The target is a bacterial polymerase nucleotidyl transferase domain-containing protein.

Target sequence: MKVNGTLAISDGALEAFCRKWKIQEFALFGSVLRDDFGPDSDVDVLVSFQPGAEWDLFDVVDMQNELATVFGRKVDLFDRGAVEQSRNPFRRRGILRNARVVYARG

Starting binder sequence: NPNRISEELKEEALEIIEDMKEEAEKRYKGEELKDLLKLVRDLERAVKQGDKEMVIKFYEVWSTNYEDDEIYDVIKKGGKEIVEKVKKQNQ

Modelled complex:
């Protein structure tokens, strides 16, 4: 799929990643969705996991490394549950309102 | 291996980790305490493995996901101190 004017990713690679890591929804947000996305920009992703998925920080780092291969640059992975618990309403709204879902299970 | 944490630094980091656990236990109970201790124990495992890059990446994940969450303030200082120490090891 084309993400923006300069970035495209394999739908198959994204689907394989989401199935492996039991992802319910995978969304993009931040500069990757805007015109100020540049060659040095990180990709911000927002994920929710299926019920029962329990991942530790080693797993999260593995996910970010695999996504870096998919996107061709550094990826910062945000857990939707953690974002929803943020005490900063501007962070919560800025992420959740502006996320574009690109994969959803079922 | 330049990615290895020295034994001396590992001992220092593990002392900081014990302080973090004690502070979390003073402040929290139940599910909140379990969640905090899981994060701290994951970091502890990376320290025990001597994996410098993993320690740094764990703190980045904490910052990405929990930076503005008051429940995690109790472990932020210790995590930052450990990361600063591991970054300085070969300077």
């Amino acid at each position: 799929m084309k993400v923006n004017g300069t970035l495209a990713i394999s739908d198959g690679a994204l689907e394989a990643f989401c199935r492996k890591w039991k992802i319910q929804e995978f969304a993009l947000f931040g500069s990757v969705l805007r015109d100020d996305f540049g060659p040095d920009s990180d990709v911000d992703v927002l994920v929710s996991f299926q019920p029962g998925a329990e991942w530790d920080l080693f797993d999260v780092v593995d996910m970010q490394n695999e996504l870096a291969t998919v996107f061709g640059r550094k990826v910062d992975l945000f857990d939707r549950g953690a974002v929803e618990q943020s005490r900063n309403p501007f962070r919560r709204r800025g992420i959740l309102r502006n996320a574009r879902v690109v994969y959803a299970r079922g | 291996n330049p990615n290895r944490i020295s034994e001396e630094l590992k001992e220092e980091a593990l002392e900081i980790i014990e302080d973090m656990k004690e502070e979390a236990e003073k402040r929290y109970k139940g599910e909140e305490l379990k969640d905090l201790l899981k994060l701290v124990r994951d970091l502890e495992r990376a320290v025990k493995q001597g994996d410098k890059e993993m320690v740094i990446k764990f703190y980045e994940v904490w910052s990405t996901n929990y930076e503005d969450d008051e429940i995690y303030d109790v472990i932020k200082k210790g995590g930052k101190e450990i990361v600063e120490k591991v970054k300085k090891q070969n300077q």

All structures here, and all judgments of whether an edit strengthens, weakens or preserves binding, are computed rather than measured.

Q: Would F58V+D69N make the binder bind any differently from the starting design?

A: Yes, more strongly, by prediction. In the binder's third helix, Val58 keeps the old phenylalanine's contacts with target Leu57 and Phe58 but no longer reaches Val61. The binder's loop residue Asn69 hydrogen-bonds to target Gln85, which Asp69 only grazed, and binder Ala46 now meets target Phe58. A smaller side chain may let the helices settle onto this hydrophobic patch, though either edit could be responsible. This design becomes the baseline.

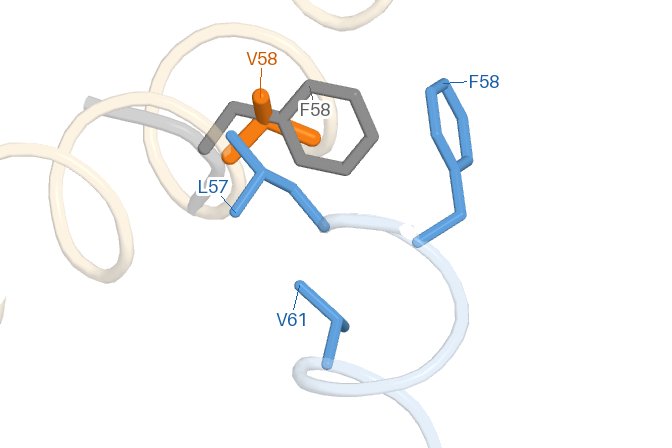
F58V, with the old side chain in gray, the new one in orange, and target Leu57, Phe58 and Val61 in blue. Each close-up shows one of several predicted models, with close polar atoms joined by dashes; the text follows the consensus of the predictions, so the two can differ.

Q: Does the E15K+W62I design hold the target more tightly?

A: Seemingly yes, in the model. In the third helix, Trp62 hardly reached target Leu57, whereas Ile62 rests against it. Position 15, in the first helix, has no lasting target contact either way. A snug aliphatic fit is the likelier cause, although the edits are not tested separately. Both join the baseline.

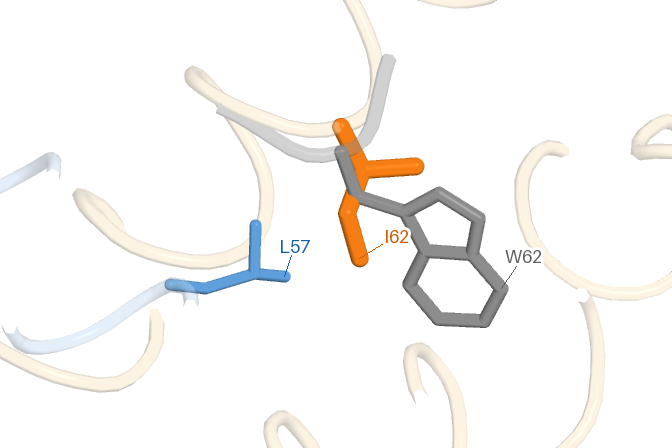
W62I beside target Leu57.

Q: Is complex formation favoured or disfavoured by E32D+K57E?

A: Neither, according to the prediction. Binder Glu57 still lies against target Val61 but lacks the lysine's hydrogen bond to target Asn65, suggesting that bond is dispensable. Position 32, in the second helix, stays clear of the target. The baseline stands.

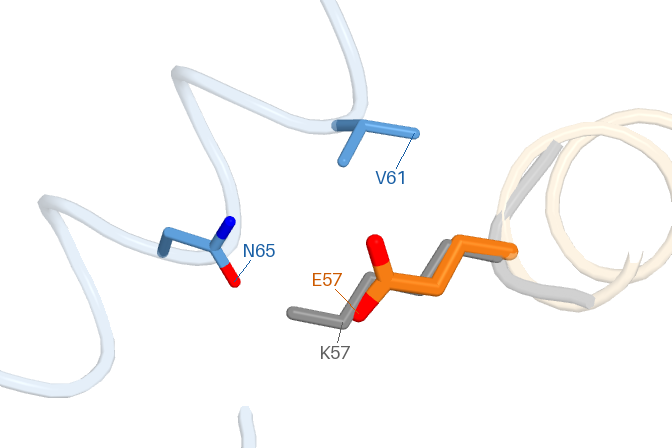
K57E with target Val61 and Asn65.

Q: Would E11K+Q89E bind any differently from the baseline?

A: No, predicted binding is essentially the same. Neither position, in the binder's first helix and near its C-terminus, steadily touches the target before or after, which probably explains why the charge changes matter so little. Neither edit is kept.

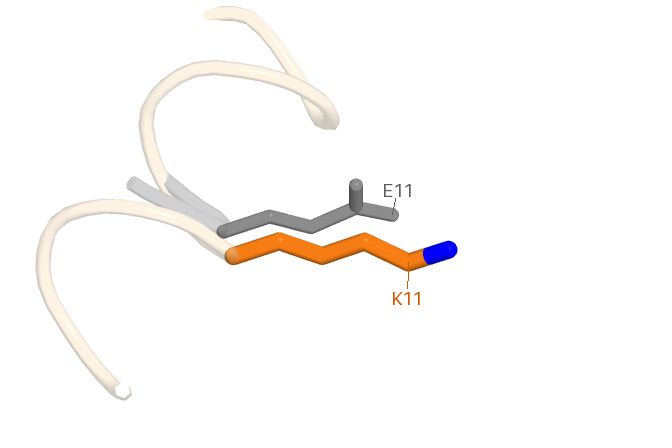
E11K, with no target residue close enough to draw.

Q: Does V58H+Y66A give a tighter grip?

A: Seemingly not; the predicted grip loosens sharply. No reliable bound arrangement emerges, so the new contacts are unknown. In the baseline, binder Val58 sits against target Leu57 and Phe58, and Tyr66 against target Ala82. Putting polar histidine in a hydrophobic patch could hurt, as could removing the tyrosine ring. Both edits are dropped.

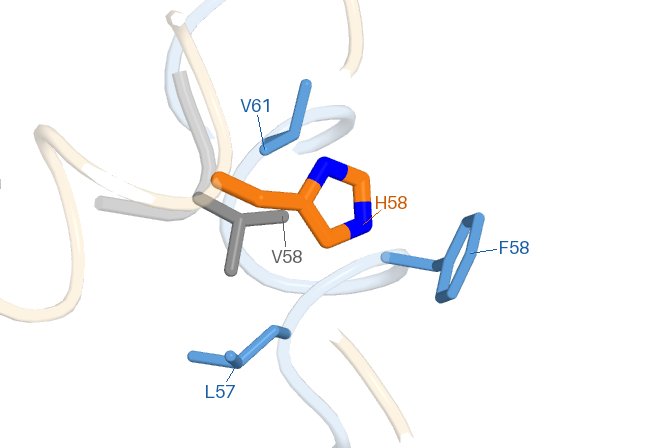
V58H with target Leu57, Phe58 and Val61.

Q: Do the edits E11K+E67G favour or disfavour the complex?

A: Neither; computed complex formation is about the same. Binder positions 11 and 67 remain without lasting target contacts. Next to the new loop glycine, Asp68 gains a hydrogen bond to target Ser86, to no evident benefit. The baseline is unchanged.

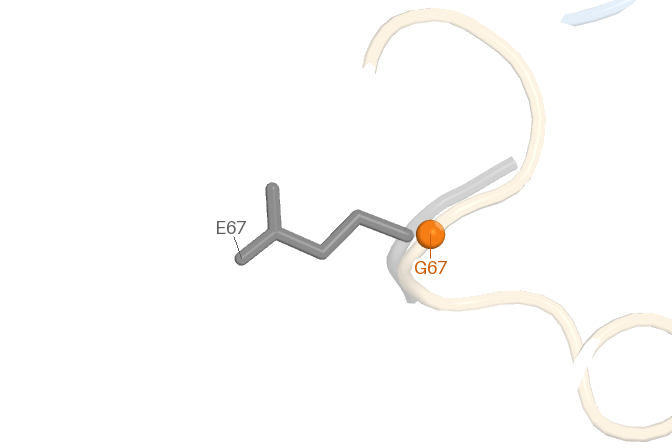
E67G, with no target residue near enough to show.

Q: Would L39I+D42A change how the binder binds?

A: Yes, it is expected to bind more weakly. Both edits lie in the second helix, facing target Leu57. Ile39 largely loses leucine's contact with that residue, perhaps because it branches closer to the backbone. Ala42 still touches Leu57 but cannot hydrogen-bond to its backbone as Asp42 does. Either loss could outweigh removing a negative charge near target Asp56. The edits are discarded.

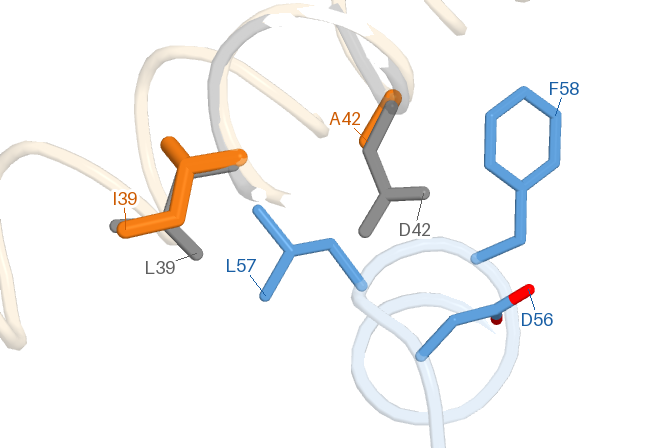
L39I+D42A with target Asp56, Leu57 and Phe58.

Q: Does the M54W+I71Q design cling more tightly?

A: Seemingly not; its modelled grip stays similar. In the binder's third helix, Trp54 covers target Phe58 and Val61 just as methionine does, so the extra bulk appears to add little. Loop position 71 stays off the target. The baseline remains.

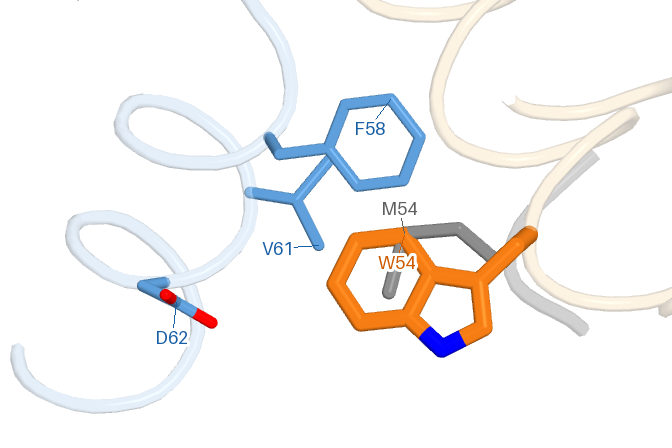
M54W with target Phe58, Val61 and Asp62.

Q: Is complex formation helped or hindered by M54K+Q89E?

A: Neither, in the calculation. Binder Lys54 gives up target Val61 but still meets target Phe58, presumably through its hydrocarbon stem, while Glu89 makes no steady contact. Accepting both tryptophan and lysine suggests position 54 is a forgiving edge site. Neither edit is adopted.

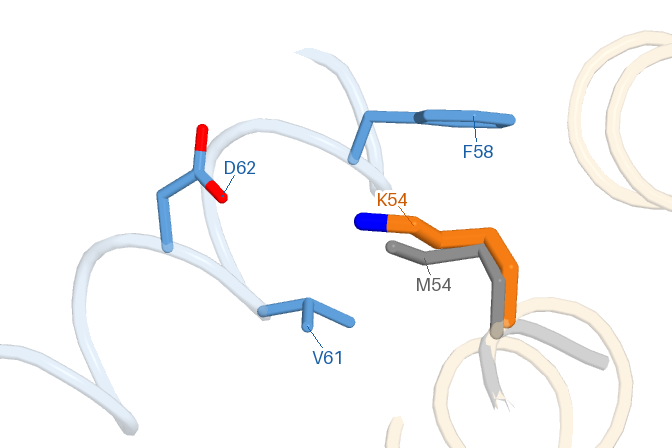
M54K with target Phe58, Val61 and Asp62.

Q: Would N65K+N69E bind differently from the baseline?

A: Yes, far more weakly, by prediction. In the third helix, binder Asn65 hydrogen-bonds to the backbone of target strand residues Leu77 and Asp79. Lys65 loses those bonds, only brushing Asp79 and Arg91, and binder Tyr66 leaves target Ala82. Position 69, only loosely engaged in the baseline, bonds as glutamate to target Ser86 and the Arg87 backbone. Those gains apparently cannot replace the hold on the strand, and the design is set aside.

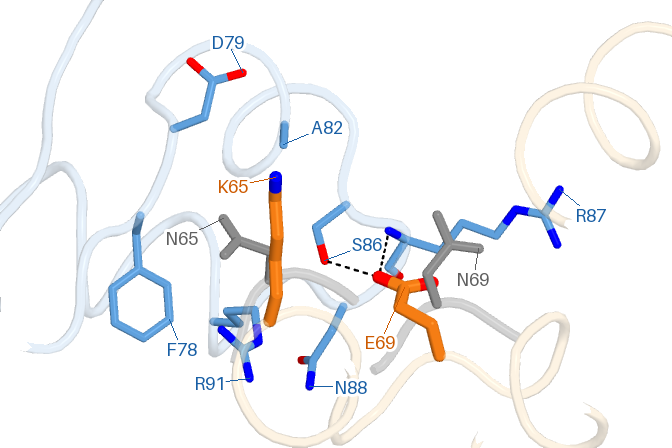
N65K+N69E with target residues including Asp79, Ala82, Ser86, Arg87 and Arg91.

Q: Does R45I+T64I tighten the binder's hold?

A: Seemingly not; the predicted hold is much the same. In the second helix, Ile45 forfeits arginine's salt bridge to target Asp56 but stays against target Phe58. In the third, Ile64 keeps threonine's contact with target Phe78 and its backbone hydrogen bond to Arg91, and also reaches Asp76. The edits may each be neutral or may cancel out. The baseline stays.

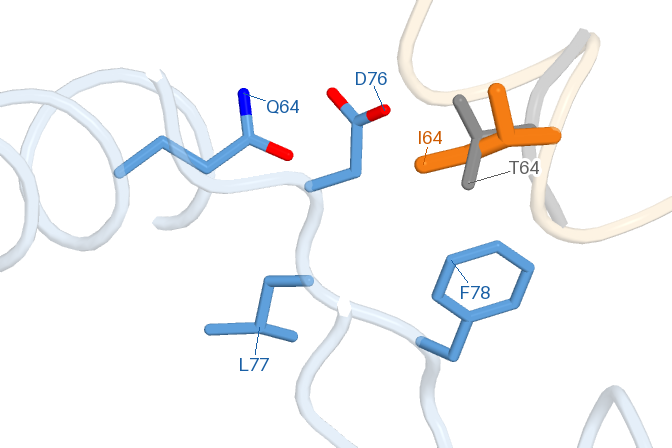
T64I with target Gln64, Asp76, Leu77 and Phe78.

Q: Is the complex favoured or disfavoured by L39S+N65Q?

A: Disfavoured, the model indicates. Small, polar Ser39 scarcely reaches target Leu57. Gln65 touches target Ala82 and makes a backbone hydrogen bond to Arg91, but loses the bonds to Leu77 and Asp79. Glutamine retains asparagine's amide, so its extra length probably misplaces that group, though the edit at 39 may share the blame. Both are left out.

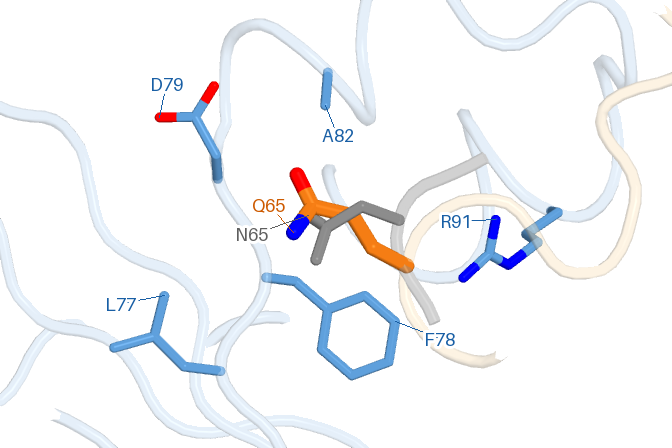
N65Q with target Leu77, Phe78, Asp79, Ala82 and Arg91.

Q: Would D42S+E84K make a difference to binding?

A: No, essentially none is predicted. Like alanine earlier, binder Ser42 touches target Leu57 without the backbone hydrogen bond and removes the like charge near Asp56. Position 84, in the fourth helix, stays away from the target. This hints that L39I was the costlier half of L39I+D42A. The baseline holds.

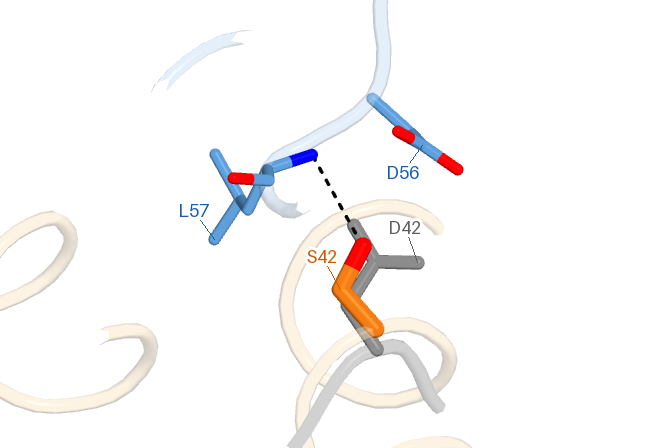
D42S with target Asp56 and Leu57.

Q: Does the T64E+N65F design grip more firmly?

A: Seemingly not; its computed grip loosens. Binder Phe65 spreads over target Val60, Leu77, Phe78, Asp79 and Ala82, but its ring cannot supply asparagine's hydrogen bonds. Glu64 keeps threonine's contacts while bringing a negative charge close to target Asp76. Lost bonds and repulsion may both contribute. Neither edit goes forward.

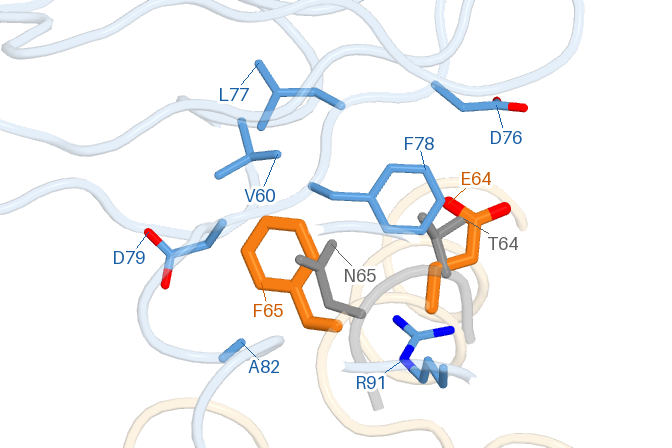
T64E+N65F with target residues including Val60, Asp76, Leu77, Phe78 and Asp79.

Q: Does K57Y+N65R favour or disfavour complex formation?

A: It is predicted to disfavour it strongly. Binder Arg65 lies against target Val60 and Ala82 instead of bonding to the strand, and Thr64 loses its backbone bond to target Arg91. Tyr57 keeps target Val61 but loses the hydrogen bond to target Asn65. Since Glu57 lost that bond without evident cost, the arginine is the likelier cause. The baseline is retained.

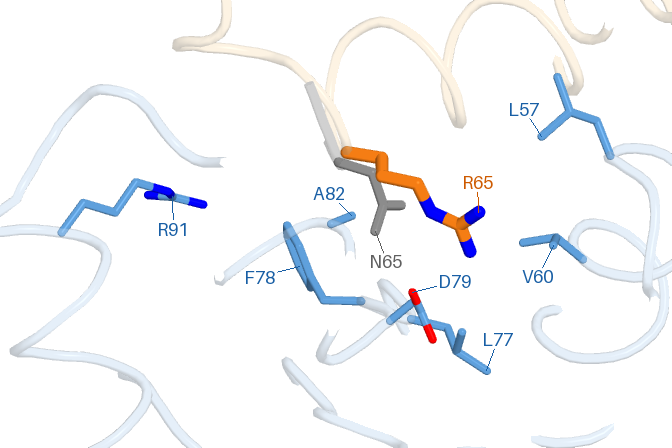
N65R with target residues including Val60, Leu77, Asp79, Ala82 and Arg91.

Q: Would A46Y+Q49F bind any differently from the baseline?

A: Yes, far more weakly, as modelled. In the second helix, Tyr46 touches target Phe58 as alanine does, but Phe49 loses glutamine's contact with that ring, and binder Arg45 also comes away from it. Two bulky aromatics may crowd a site that suits a close approach. New hydrogen bonds from binder Asn69 and Tyr72 to target Gln85 do not compensate, and the edits are not kept.

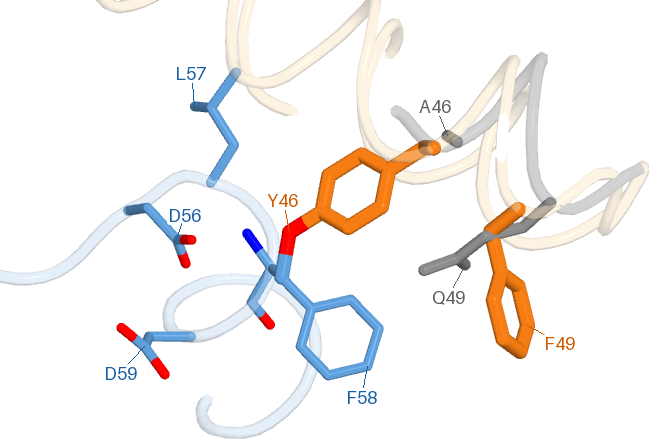
A46Y+Q49F with target Asp56, Leu57, Phe58 and Asp59.

The best design overall carries E15K+F58V+W62I+D69N. It is predicted to bind far better than the starting design, with a confidently modelled interface.

Final sequence: NPNRISEELKEEALKIIEDMKEEAEKRYKGEELKDLLKLVRDLERAVKQGDKEMVIKVYEVISTNYEDNEIYDVIKKGGKEIVEKVKKQNQ

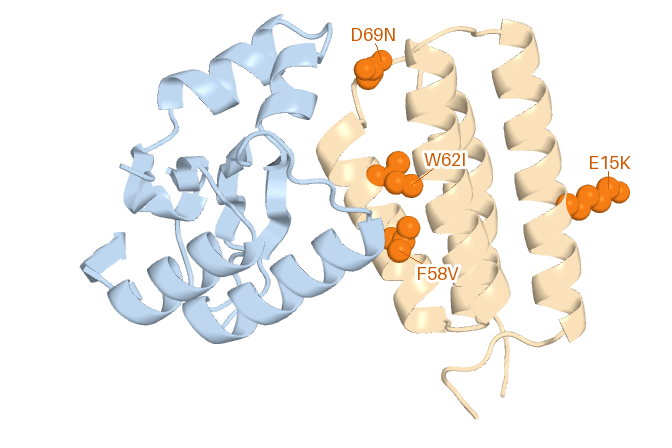
The final complex, with the target in pale blue, the binder in pale orange, and side chains that differ from the start as orange spheres.

The predictions favour a binder that fits closely around target Leu57 and Phe58, using aliphatic side chains: Leu39, Ala46, Val58 and Ile62. They also favour Asn65, whose short amide bonds to the backbone of target Leu77 and Asp79; every design replacing it fares worse, though each carries a second edit. Beside it, binder Thr64 and Tyr66 cover target Phe78 and Ala82, and Asp68 bonds to target Asn88. Binder positions 42, 45, 54, 57 and 64 each tolerate some substitution, while charge changes away from the interface mostly do little.

The predictions argue against longer or bulkier residues at binder position 65 and against isoleucine or serine at 39. They also disfavour paired aromatics at 46 and 49, and histidine at 58 combined with loss of Tyr66. Extra hydrogen bonds to the target's Gln85 to Arg87 stretch appear to be a poor substitute for the hydrophobic fit and the hold on the strand.